# Mutating a minibinder against N-(5'-phosphoribosyl)anthranilate isomerase

The target was N-(5'-phosphoribosyl)anthranilate isomerase from Bacteroidota.

Target sequence: MKLKVCGLNNPENIAEIANLKPDFMGFIFYPKSSRYINNSISLETLSSISYETKKVGVFVNAAIDEIVTTFNKFKLDYVQLHGNEDTAFCARLFLKQIPVIKAFKVDAWFNFNQIDTFIPFCSFFLFDKTGDLPGGNGKKYSWDILKNYQYKLPFFLSGGISHDDVDRIAELDNEMLYAIDINSRFELTPGIKNVEKVRSFKNKLNTIINQNKEFAEK

Starting binder sequence: MSKSQYELARRIFDAAAELDDPFSPEEERELRRFLRELFREFGLPASEATIDMLVELARELVRELR

Nothing here was measured in the lab: all structures and effects on binding are computational predictions.

## M1V + I12W

M1V + I12W was predicted to be strongly deleterious relative to the starting binder, which served as the initial template. The binder's M1 had lain against target residues F94, Q97 and P99. The shorter valine kept only P99, adding a backbone hydrogen bond to the target's S123. In binder helix 1, W12 met the target's L95 as isoleucine had. Lost reach or added bulk could have been responsible, and neither mutation was kept.

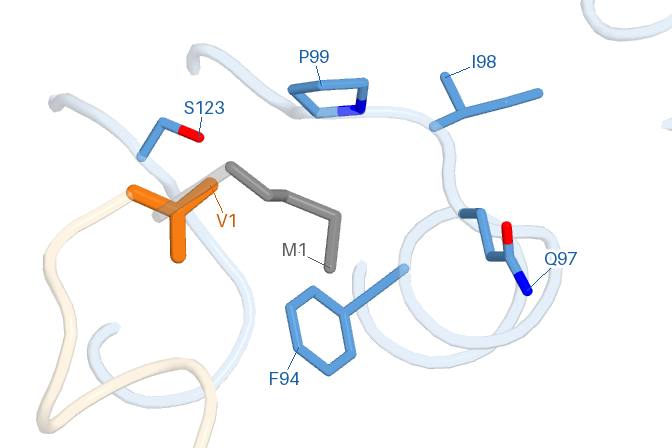
M1V near target residues F94, Q97, P99 and S123, with the old side chain gray, the new one orange and the target's residues blue. Only one of the repeated predictions is pictured each time, with dashes for its possible hydrogen bonds; a bond that most other predictions lack is treated as absent in the text.

## L31F + E48P + A49E

L31F + E48P + A49E came out ahead in the prediction and became the template. Binder position 31 sits in helix 2, and positions 48 and 49 open helix 3. None made steady contact with the target before or after, so the contacts did not explain the gain. Proline often suits the start of a helix, but its effect was not isolated.

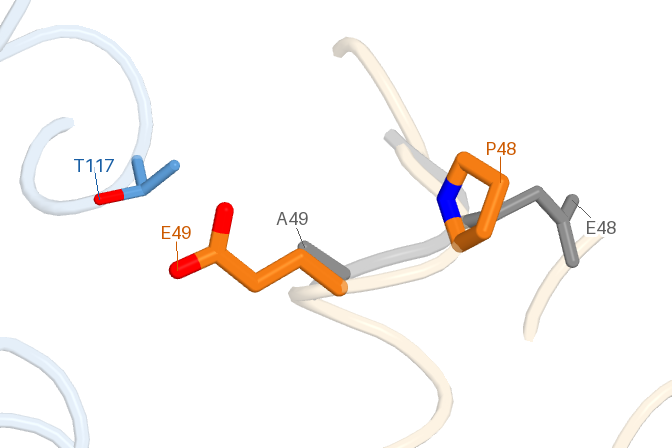
A49E and E48P, shown with the target's T117.

## M1Y + L44E

M1Y + L44E was expected to reduce affinity sharply and was dropped. Tyrosine lost the methionine's hold on the target's F94, Q97 and P99. In the binder loop before helix 3, L44 had rested on the target's P120, whereas glutamate only grazed nearby I119. The binder's F39 also lost the target's F121. Weakening two largely nonpolar patches at once probably accounted for the result.

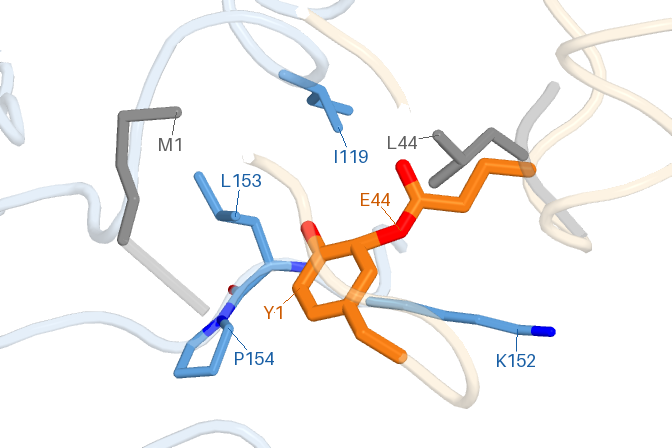
M1Y and L44E with target residues I119, K152, L153 and P154, the old binder overlaid on the new pose.

## Y6A + L8M

Y6A + L8M was predicted to be beneficial, and both helix 1 mutations joined the template. The binder's Y6 had leaned on the target's Q97; A6 made a backbone hydrogen bond to it instead. M8 retained leucine's contact with the target's F94. Removing the ring may have allowed a closer approach, or flexible methionine may have fitted better.

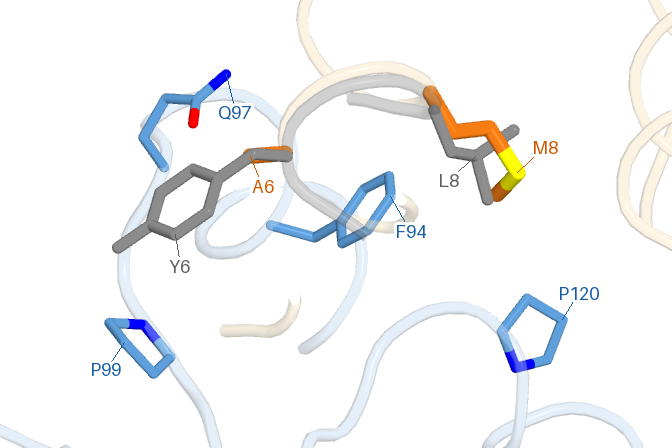
L8M and Y6A beside target residues F94, Q97, P99 and P120.

## P48E + M53F

The prediction put P48E + M53F far behind, leaving the template unchanged. Binder position 48 still made no steady contact. In helix 3, M53 had spanned the target's T87, A88, A91 and F121, but phenylalanine met T87 and T117. The binder shifted, pulling its M1 off its usual patch. A rigid ring may have fitted poorly, although removing the proline could also have mattered.

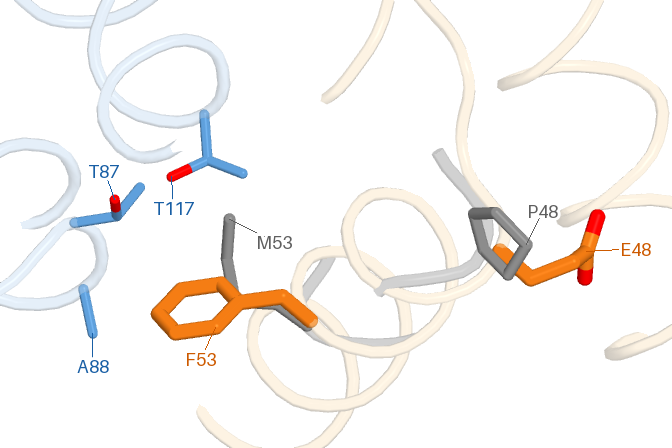
M53F and P48E with target residues T87, A88 and T117, the old binder overlaid on the new pose.

## M1W + F39V + L54H

M1W + F39V + L54H was predicted to be highly deleterious and was discarded. The binder moved, and its W1 landed on the target's K152 and L153. F39 in binder helix 2 had covered the target's P120 and F121, while valine found no steady partner. The binder's H54 still met the target's F121, though with a more polar side chain. The cost could not be assigned to any one mutation.

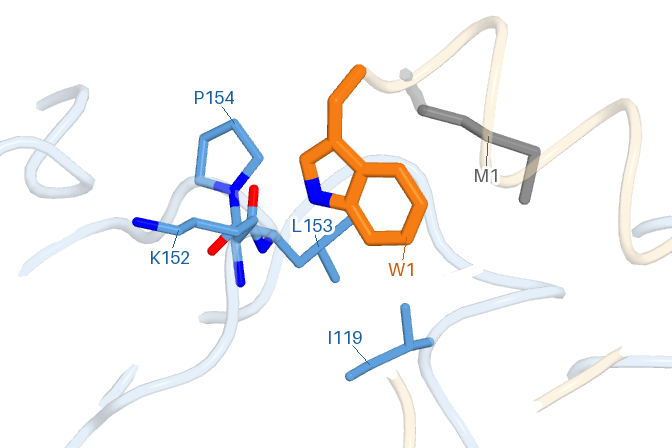
M1W with target residues I119, K152, L153 and P154, the old binder overlaid on the new pose.

## I12R + L54R

A large loss of affinity was predicted for I12R + L54R, so the template stood. The binder's I12 and L54 had contacted the target's L95 and F121, respectively, and the mutant could not be placed reliably on the target. Both partners are hydrophobic and would probably offer little compensation for burying a charged arginine.

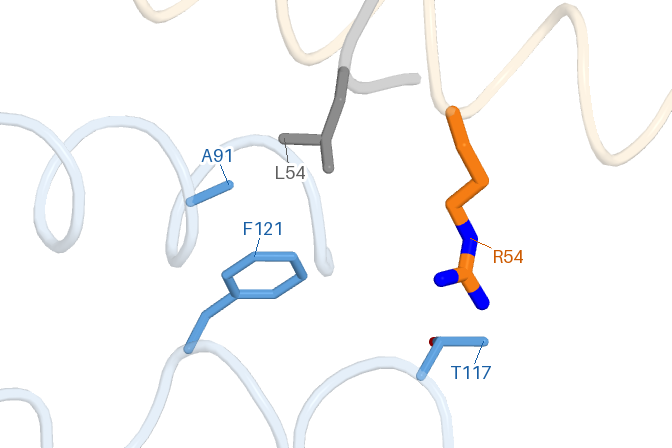
L54R near target residues A91, T117 and F121, the mutant overlaid on the template's pose.

## A9I + T50L

A9I + T50L came out far behind in the prediction and was set aside. The binder's I9 kept alanine's contact with the target's F94 and added Q97, while L50 in helix 3 met the target's F121 as threonine had. However, the binder's A6 lost its hydrogen bond, and its M8 left the target's F94. One possibility is that extra bulk at position 9 wedged helix 1 outward.

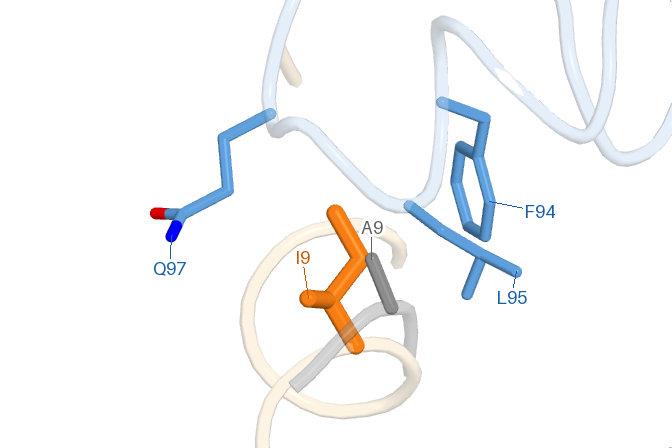
A9I beside target residues F94, L95 and Q97.

## A6I + F39W

A6I + F39W was expected to reduce affinity and was not adopted. The binder's I6 lost the backbone hydrogen bond to the target's Q97. W39 stayed on the target's P120 but traded F121 for a hydrogen bond to D116. The binder also shifted, taking its M1 off the target's Q97 and P99. The new polar bond apparently did not make up for these losses.

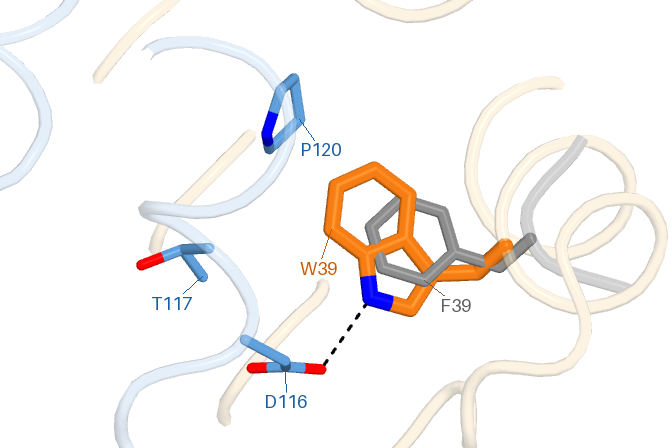
F39W with target residues D116, T117 and P120, the old binder overlaid on the new pose.

## I12A + F39V

I12A + F39V was predicted to be severely deleterious, and the template was retained. Both mutations trimmed hydrophobic binder side chains, one facing the target's L95 and the other its P120 and F121. No convincing bound arrangement emerged, suggesting that the smaller residues left too little nonpolar surface to seat helices 1 and 2.

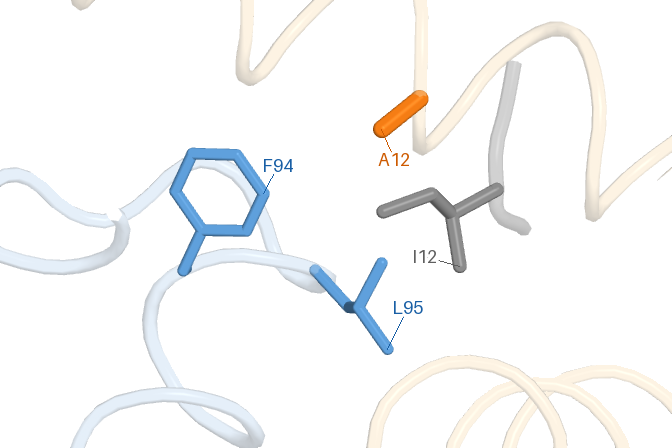
I12A beside target residues F94 and L95.

## S47L + T50N

S47L + T50N was expected to enhance affinity and became the new template. The binder's loop residue S47 had only brushed the target's T117, whereas leucine lay against both D116 and T117. The binder's N50 preserved threonine's contact with the target's F121, and also met T117 and hydrogen-bonded to its backbone. Elsewhere, the binder's M8 gained the target's P120. The pair seemed to extend the interface without sacrificing existing contacts.

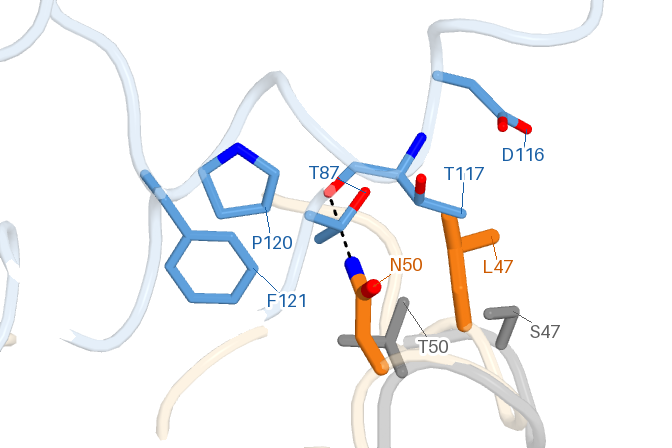
T50N and S47L among target residues T87, D116, T117, P120 and F121.

## F39I + E60Q

F39I + E60Q fell far behind in the prediction and was rejected. The binder's I39 lost the target's P120 and F121. In binder helix 3, E60 had formed a salt bridge with the target's R92, which neutral glutamine replaced with a hydrogen bond. The binder also repositioned, displacing its M1. Losing the ring, the charge or both could explain the decline.

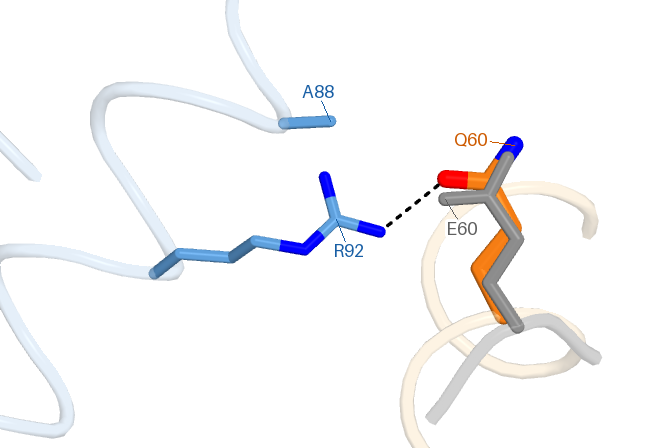
E60Q with target residues A88 and R92, the old binder overlaid on the new pose.

## A9L + I12L + L57V

For A9L + I12L + L57V, predicted affinity dropped steeply, and none of the three was kept. The binder's L9 reached beyond the target's F94 to L95 and Q97, while its L12 stayed on L95. In helix 3, V57 kept the target's R92 but lost A91. The binder's F39 and N50 both came away from the target's F121, so the extra contacts around helix 1 may have come at the expense of the neighbouring helices.

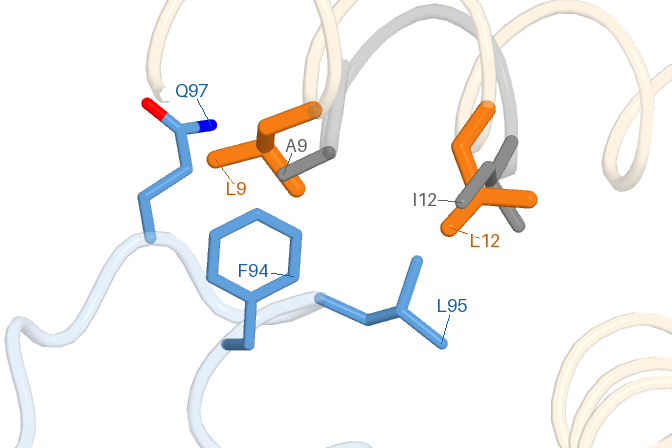
A9L and I12L beside target residues F94, L95 and Q97.

## R10I + I12F + E60K

R10I + I12F + E60K was predicted to be strongly deleterious, leaving the template in place. Binder position 10 remained peripheral, skimming the target's F94 instead of Q97. As the binder shifted, its residue 12 moved from the target's L95 to F121. K60 hardly reached the target's R92, and replacing a salt bridge with two like charges plausibly contributed to the loss.

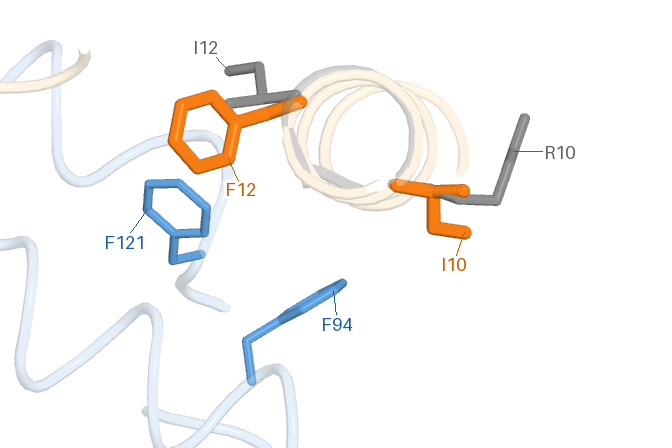
I12F and R10I with target residues F94 and F121, the old binder overlaid on the new pose.

## A9N + F13W

A9N + F13W came out behind in the prediction and was not carried forward. The binder's N9 stayed against the target's F94 and hydrogen-bonded to its backbone. W13 in helix 1 bonded to the backbone of the target's L95, a residue phenylalanine had only grazed. Meanwhile, the binder's F39 lost the target's F121. The new bonds may not have repaid that loss and the cost of removing polar groups from water.

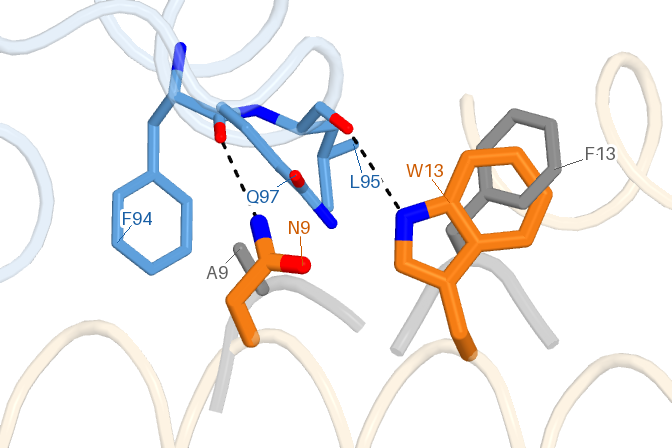
A9N and F13W beside target residues F94, L95 and Q97.

## M1V + M8R + M53H

M1V + M8R + M53H was expected to reduce affinity greatly and was discarded. Together, these binder methionines had covered much of the target site, including A91, F94, P99, P120 and F121. With shorter or more polar replacements, the mutant had no reliable bound position, probably reflecting the loss of adaptable hydrophobic surface.

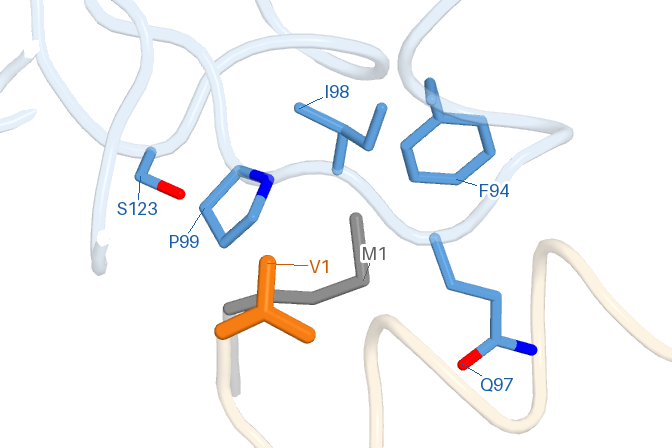
M1V near target residues F94, Q97, P99 and S123, the mutant overlaid on the template's pose.

## F13P + L54P

The prediction placed F13P + L54P far behind, and the template stayed as it was. The binder's F13 had lightly touched the target's L95, and its L54 had rested on the target's F121. No dependable complex was obtained for the mutant. Proline within a helix interrupts backbone hydrogen bonding, so these mutations may have damaged the binder's own fold.

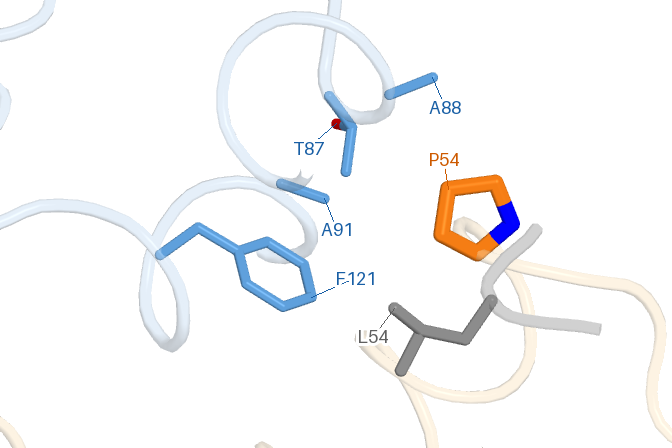
L54P with target residues T87, A88, A91 and F121.

## What the target wants from a binder

The best design combined Y6A + L8M + L31F + S47L + E48P + A49E + T50N. It came out far ahead of the starting binder in the prediction, with a confidently modelled interface.

Final binder sequence: MSKSQAEMARRIFDAAAELDDPFSPEEEREFRRFLRELFREFGLPALPENIDMLVELARELVRELR

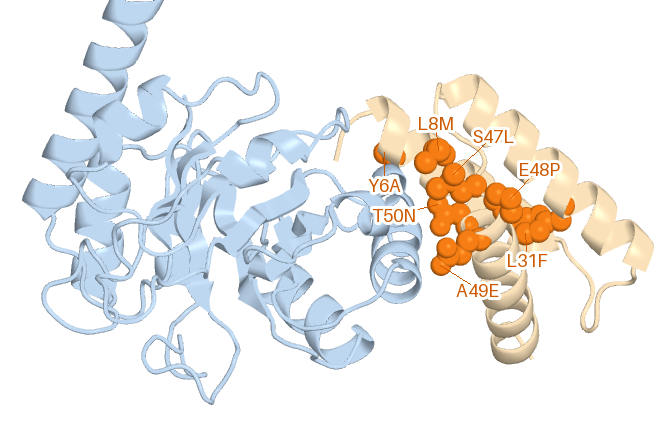
The final complex, with the target pale blue, the binder pale orange and side chains that differ from the start as orange spheres.

The predictions favored hydrophobic coverage of two target patches, although mutations always came in groups, so individual preferences remain inferences. Around the target's F94, L95 and P99, they favored flexible methionines at binder positions 1 and 8, a small alanine at 9 and isoleucine at 12. Around the target's P120 and F121, they favored phenylalanine at binder position 39, leucines at 44 and 54, and methionine at 53, with leucine at 57 extending onto the target's A91 and R92.

Polar contacts completed the modelled interface. The binder's Q5 and N50 hydrogen-bonded to the target backbone at C122 and T117, respectively, and its negatively charged E60 paired with the target's R92. The binder's L47 and E49 also lay against the target's T117.

The predictions argued against combinations that enlarged binder position 9, replaced M1, I12, F39 or M53, put charges on hydrophobic contacts, removed the salt bridge or placed proline within a helix. Added contacts were favored when the existing ones survived, particularly those to the target's F94 and F121.